Substitutions in a minibinder against the ribonuclease P protein component

Target, ribonuclease P protein component: MNASNPCRRFPRSARVRTRAQYTIVFDTARRTSDPLLSLHWRTGDTPPRLGMAVSRKVDTRAVGRNRIKRVLRDAMRHLLPELAGGDYVIVARSAAAKATNPQIRDAFLRLLHRAGALPLPAAAGTMPPARTVHPSSLSPTEPEL

Starting binder: QNYSELKEELLSILDFLVEQTEDPEIRREGRILLKEIEKLVKSTDFESESEARSFFKSIFRFMWDFLQ

Structure prediction before any mutation:
Amino acid sequence: MNASNPCRRFPRSARVRTRAQYTIVFDTARRTSDPLLSLHWRTGDTPPRLGMAVSRKVDTRAVGRNRIKRVLRDAMRHLLPELAGGDYVIVARSAAAKATNPQIRDAFLRLLHRAGALPLPAAAGTMPPARTVHPSSLSPTEPEL
Amino acid sequence: QNYSELKEELLSILDFLVEQTEDPEIRREGRILLKEIEKLVKSTDFESESEARSFFKSIFRFMWDFLQ
């Protein structure tokens, strides 16, 4: 192998994709924040993609950091049919460690609303989310793509 | 919007990247480098938003490449 790199599987795709996602924080991305989270969003034509950063300053325990990431990932997945395209980076703030799962989810939703990533902020929240995912139950932002 | 908040977010992202690095030697060296980067970032002033963003991108790219 070139340059004697026996780990051909070192994550080139993840490295490139992850680097591009986090760089948006420093480009012209829209930024909104609250005590629990900071959201950066670069609008674009690509399906929504999510990067998350939960540092040890937030929670020194891996299980605590993984809980926060799971809540955000699950919330994002449920919002995919309504989210505007582009790249999203969530940075957890220290208060998130003591926040409940619903509090984290509500903060994420609120930040998305303030950033303009959701089309109908207040009124849409009262309607059942029975929107048809016309792409045959496959989201355009299907993760395995 | 505030450069101080963007500085703290940069440092949080870098800490996350260092800690997910699998090679323990690189991770250990990354922790040391991050402390020096934190000092540099917190002591740097900018004349414009464009200057700040360019600096942060350079720091991020440097650390990313170091951790590979």

All structures and binding outcomes described here are computational predictions, not measurements.

(1) The first variant, W to M at position 64, comes out level with the starting design in the prediction. In the binder's third helix, tryptophan lies against target R15, T18 and R19, whereas methionine reaches only R19. The ring's wider coverage appears dispensable, and the starting design remains the running best.

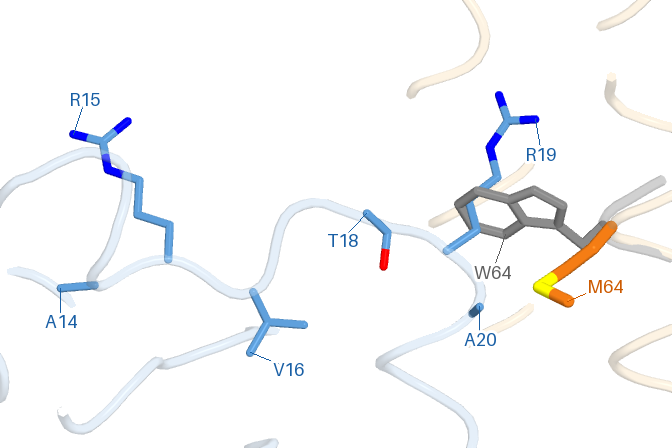
W to M at position 64 near target R15, T18 and R19, with the old side chain gray, the new one orange and target residues blue. These views use one predicted model apiece and draw its polar contacts as dashes; the description keeps to bonds found in a majority of the models.

(2) Substituting F to E at position 16, in the first helix, puts the variant far ahead in the prediction. Phenylalanine rests on target Y22 and A53. Glutamate touches target M52 and A53, hydrogen-bonds to the V54 backbone and forms a salt bridge with K69. The gain plausibly comes from polar partners that an aromatic ring cannot satisfy. This becomes the running best.

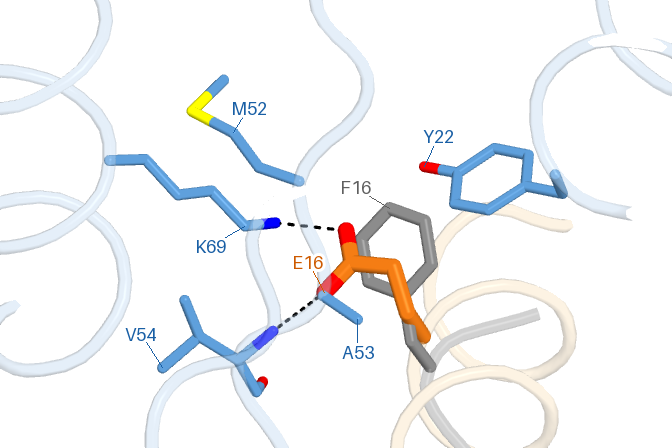
F to E at position 16, with target Y22, M52, A53, V54 and K69.

(3) With F to L at position 60, the prediction places the variant far ahead of the running best. This third-helix side chain keeps its contacts with target Y22, T23 and F26 and leaves R19. Leucine may fit more easily beside the target's rings, although the contacts hardly explain so large a gain. The substitution is carried forward.

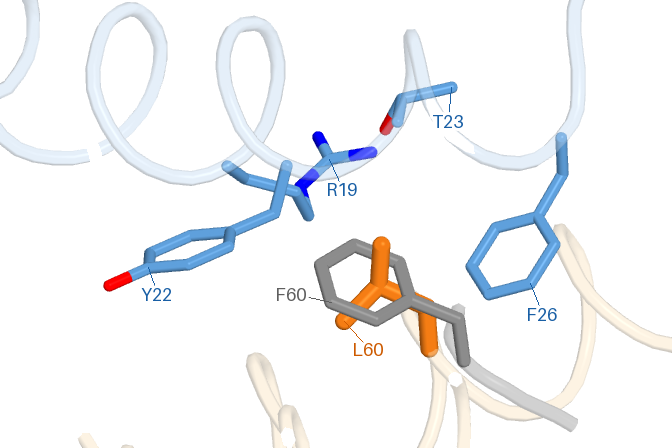
F to L at position 60, with target R19, Y22, T23 and F26.

(4) K to A at position 57 falls far behind in the prediction. From the third helix, lysine lies along target T23 and F26 and pairs with D27, while alanine only grazes F26. Losing both the long nonpolar stem and the charge probably accounts for the result, and lysine stays.

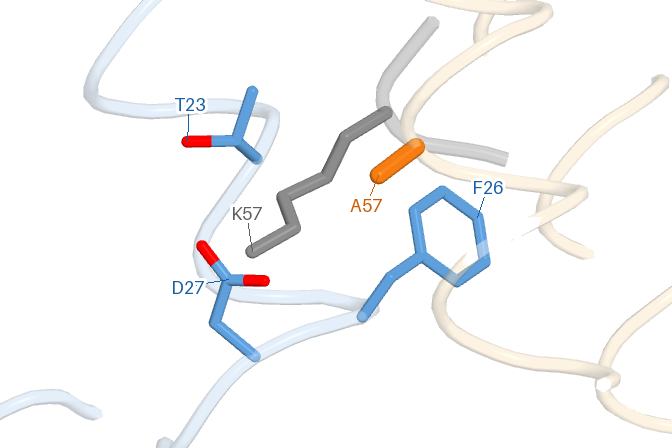
K to A at position 57, with target T23, F26 and D27.

(5) A variant combining K to R at position 57 and L to V at position 60 comes out behind. Arginine preserves the salt bridge to target D27 and hydrogen-bonds to the F26 backbone, a bond that binder R53 loses, but it leaves target T23. The shorter valine no longer reaches target Y22. Either loss of packing could matter, and neither substitution is kept.

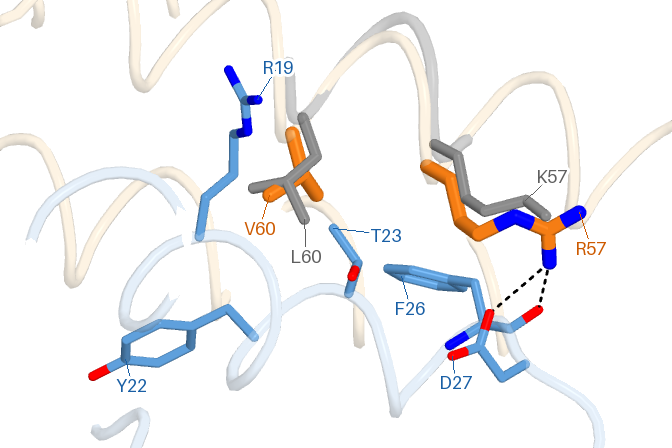
K to R at position 57 and L to V at position 60, with target Y22, T23, F26 and D27.

(6) Together, L to M at position 10 and L to F at position 60 land far behind in the prediction. In the first helix, methionine adds target V25 to the existing F26 contact. Phenylalanine regains target R19, while binder I13, R53 and K57 lose contacts nearby. Variant 3 makes the restored ring the likelier cause, though methionine may contribute. The running best is unchanged.

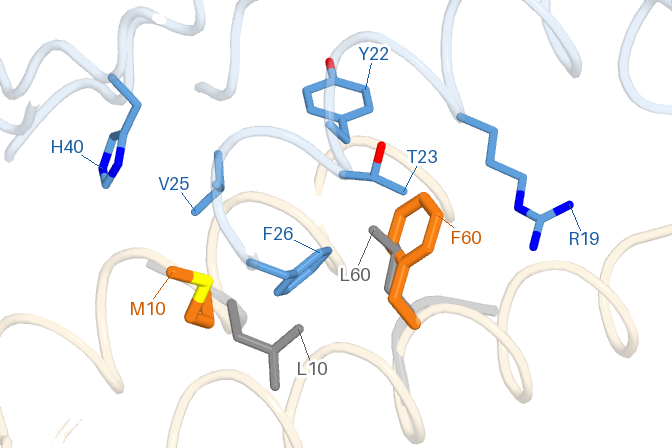
L to M at position 10 and L to F at position 60, with target R19, Y22, V25 and F26.

(7) The pairing of R to A at position 53 with R to E at position 61, both in the third helix, comes out behind and is dropped. Alanine still touches target F26 but gives up hydrogen bonds to the backbone of V25, F26 and D27. Glutamate removes a like-charge approach to target R19 without forming a salt bridge. The lost bonds may outweigh that relief, but the effects are not separated.

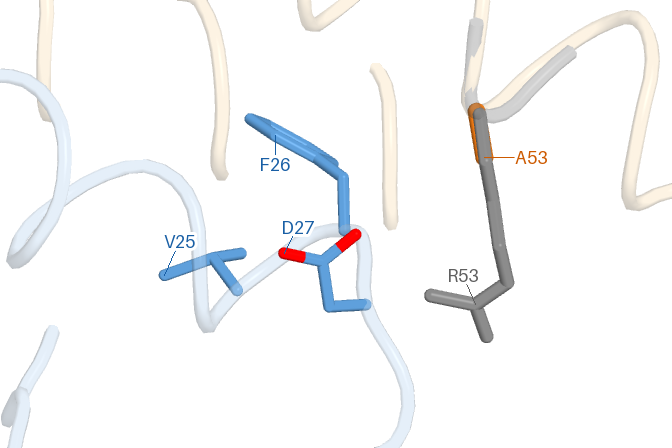
R to A at position 53, with target V25, F26 and D27.

(8) Changing E to Q at position 5 and D to L at position 15, both in the first helix, leaves the variant far behind in the prediction. Glutamine trades a salt bridge with target R31 for a hydrogen bond to S38. Leucine touches target R56 and R65 but lacks aspartate's salt bridge and backbone hydrogen bond with R56. Removing acids from this basic surface probably costs the variant, and both are retained.

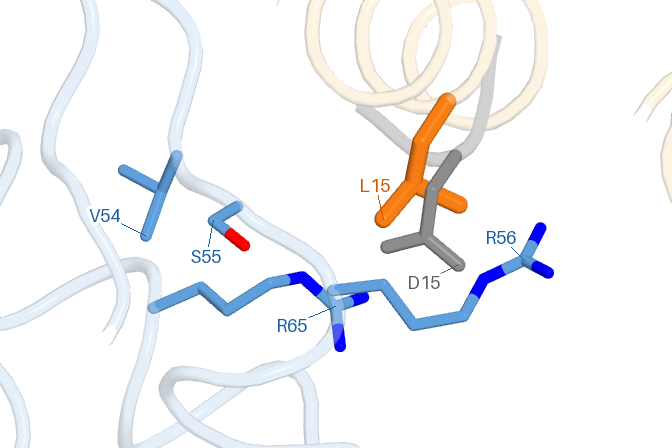
D to L at position 15, with target S55, R56 and R65.

(9) E to D at position 19 with Q to E at position 20 comes out behind. Near the end of the first helix, the shortened acid at 19 leaves target R56 and pairs with R65 instead, while position 20 stays at the fringe of the interface. The new pairing may be a poor exchange, though neither substitution is isolated. Both are discarded.

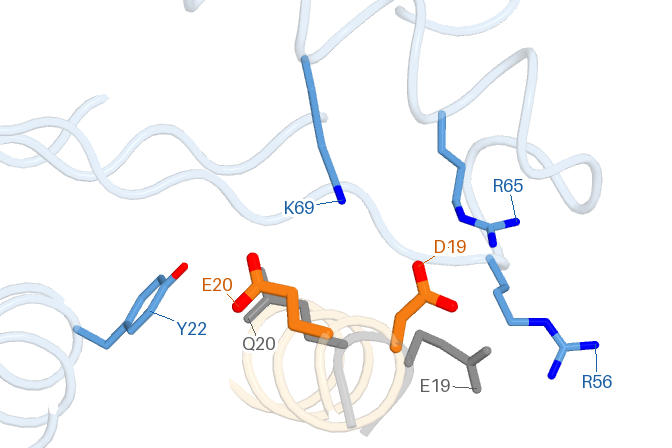
E to D at position 19 and Q to E at position 20, with target Y22, R56, R65 and K69.

(10) The prediction puts I to K at position 13 far behind. Isoleucine, in the middle of the first helix, nestles against target Y22, V25 and F26. The lysine variant cannot be placed reliably on the target, so its contacts are unknown. A charge is presumably hard to bury in this hydrophobic patch, and isoleucine stays.

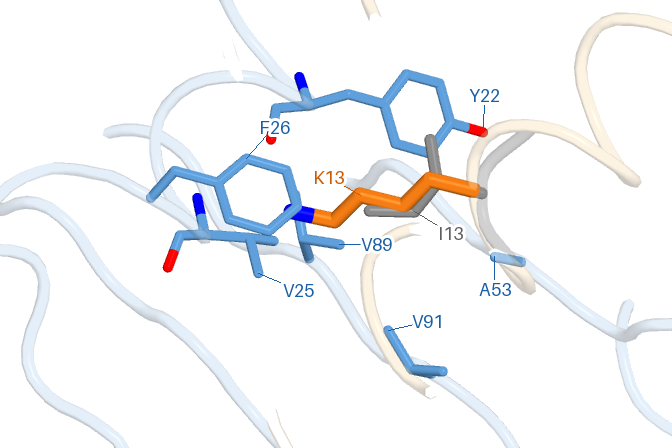
I to K at position 13, laid onto the earlier design's pose, with target Y22, V25, F26 and V91.

(11) A variant carrying E to D at position 9 and W to M at position 64 comes out ahead in the prediction. In the first helix, aspartate keeps glutamate's salt bridge to target R31, hydrogen bonds to S38 and H40, and contact with V91. Methionine keeps target R19 but leaves T18. Since methionine alone was neutral in the starting design, the shorter acid may be responsible, but the background differs and the contacts show no clear cause. Both substitutions enter the running best.

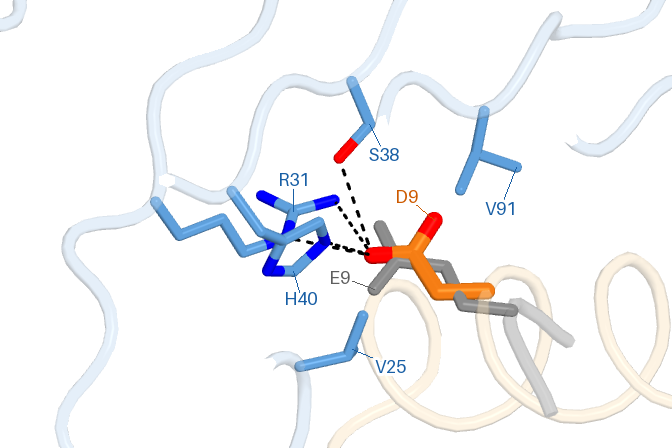
E to D at position 9, with target R31, S38, H40 and V91.

(12) L to F at position 10 finishes behind the new running best and is not kept. Both side chains lie against target F26, and no contact is lost. The contacts do not explain the result, though the ring may be too bulky here.

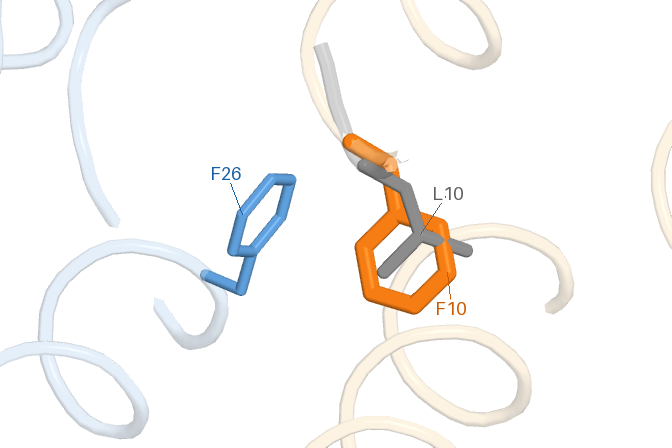
L to F at position 10, with target F26.

(13) After the substitution of E to K at position 19, the design comes out behind. Lysine hydrogen-bonds to the backbone of target V54, but it forfeits the R56 salt bridge and sits near the positive R65. Binder D15 also loses its salt bridge to target R56. Together with variant 9, this suggests a preference for an acid long enough to reach that arginine, and glutamate remains.

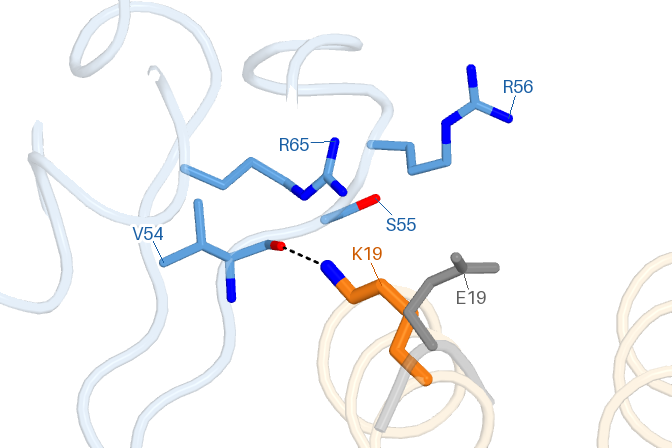
E to K at position 19, with target V54, R56 and R65.

(14) For F to A at position 56, the prediction is roughly a tie. Alanine in the third helix still touches target F26, and binder L6 and I13 gain contact with that ring, perhaps compensating for the lost bulk. The running best keeps phenylalanine.

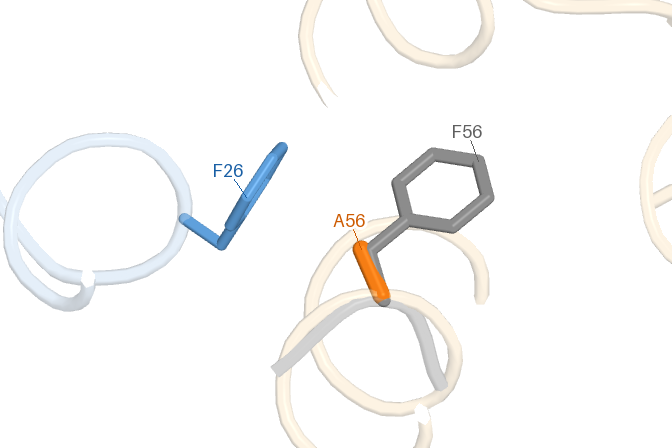
F to A at position 56, with target F26.

(15) S to I at position 12 comes out behind in the prediction. This first-helix serine only brushes the target, whereas isoleucine presses against target A53, V54, S55 and V91. Meanwhile binder D9 loses its salt bridge to target R31, and binder E16 leaves target M52. The added bulk may displace its neighbours, and serine is retained.

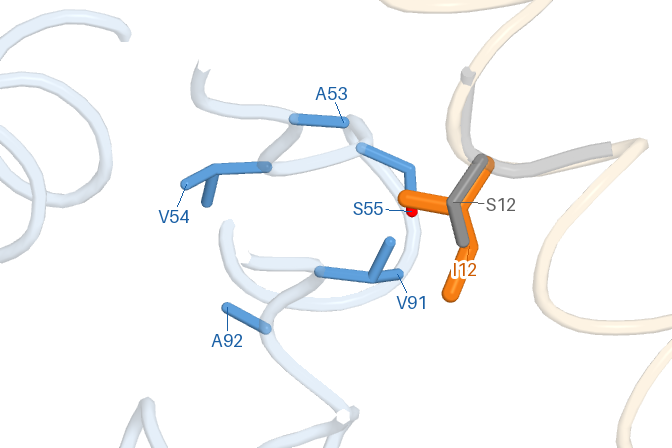
S to I at position 12, with target A53, V54, S55 and V91.

(16) S to W at position 12 also falls behind and is set aside. Tryptophan spreads across target S55, K57, V58 and V91 through S94 with no contacts lost elsewhere, so the contacts give no evident reason. With variant 15, it suggests that the site suits a small residue.

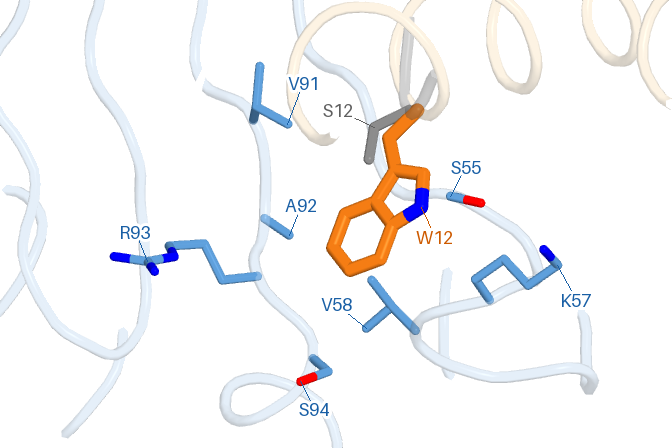
S to W at position 12, with target S55, K57, V58 and V91 through S94.

(17) Combining D to E at position 9 with E to Q at position 16 sends the variant far behind in the prediction. Position 9 keeps the same partners. Glutamine retains the hydrogen bond to the target V54 backbone, but the salt bridge with K69 becomes a hydrogen bond. The missing charge is a plausible cause, although the longer acid at 9 may share the blame. Neither substitution is adopted.

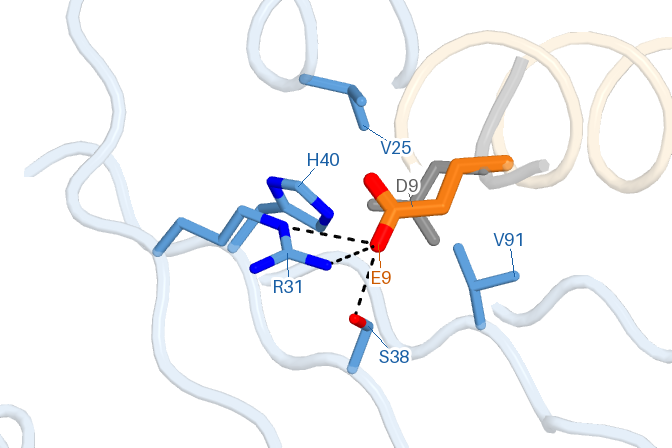
D to E at position 9, with target R31, S38, H40 and V91.

(18) Q to S at position 20 with R to K at position 53 comes out about even. Position 20 remains marginal, close to target R19. Lysine keeps arginine's contact with target F26 but loses the hydrogen bond to the V25 backbone, which appears to matter little here. The running best stands.

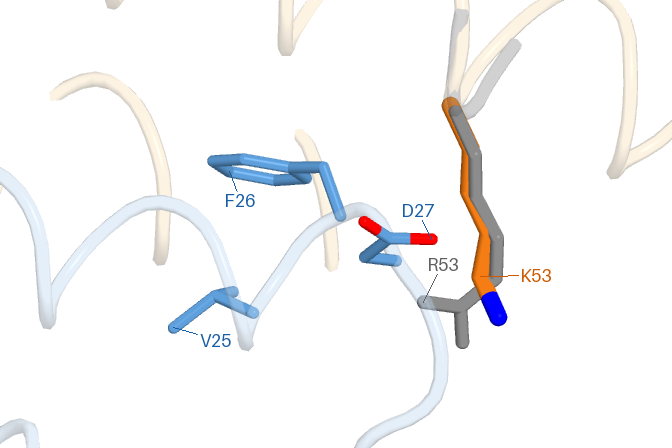
R to K at position 53, with target V25, F26 and D27.

The best design overall is variant 11, which carries E to D at position 9, F to E at position 16, F to L at position 60 and W to M at position 64. It comes out far ahead of the starting design, with a confidently predicted interface.

Final binder: QNYSELKEDLLSILDELVEQTEDPEIRREGRILLKEIEKLVKSTDFESESEARSFFKSILRFMMDFLQ

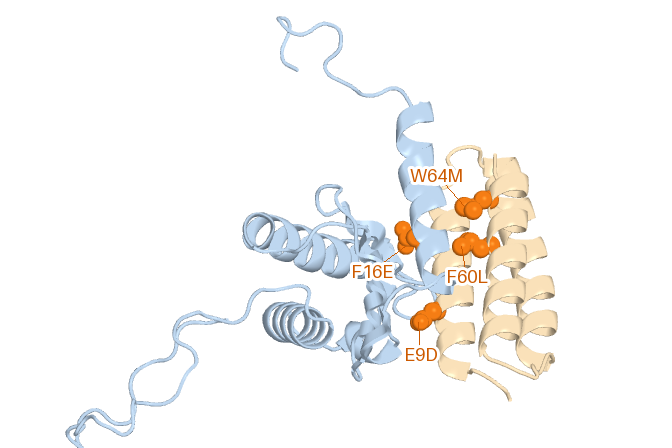
The final complex, with the target pale blue, the binder pale orange and side chains that differ from the start as orange spheres.

Against this target, the predictions favor acidic side chains around a compact hydrophobic centre. On the binder's first helix, the best-supported acid is E16, which meets target K69 and the V54 backbone. Binder D15 and E19 pair with target R56, and binder E5 and D9 with target R31, although the evidence for positions 5, 9 and 15 comes from combined substitutions. Binder L10, I13 and L60 supply medium-sized aliphatic side chains for the patch around target Y22, V25 and F26. Position 57 favors lysine, facing target D27, and position 53 appears to accept either long basic residue. Positions 56 and 64 tolerate the loss of their rings. The predictions disfavor lysine at 13 or 19, phenylalanine at 10, 16 or 60, alanine at 57 and bulk at 12, even where a larger side chain touches more of the target.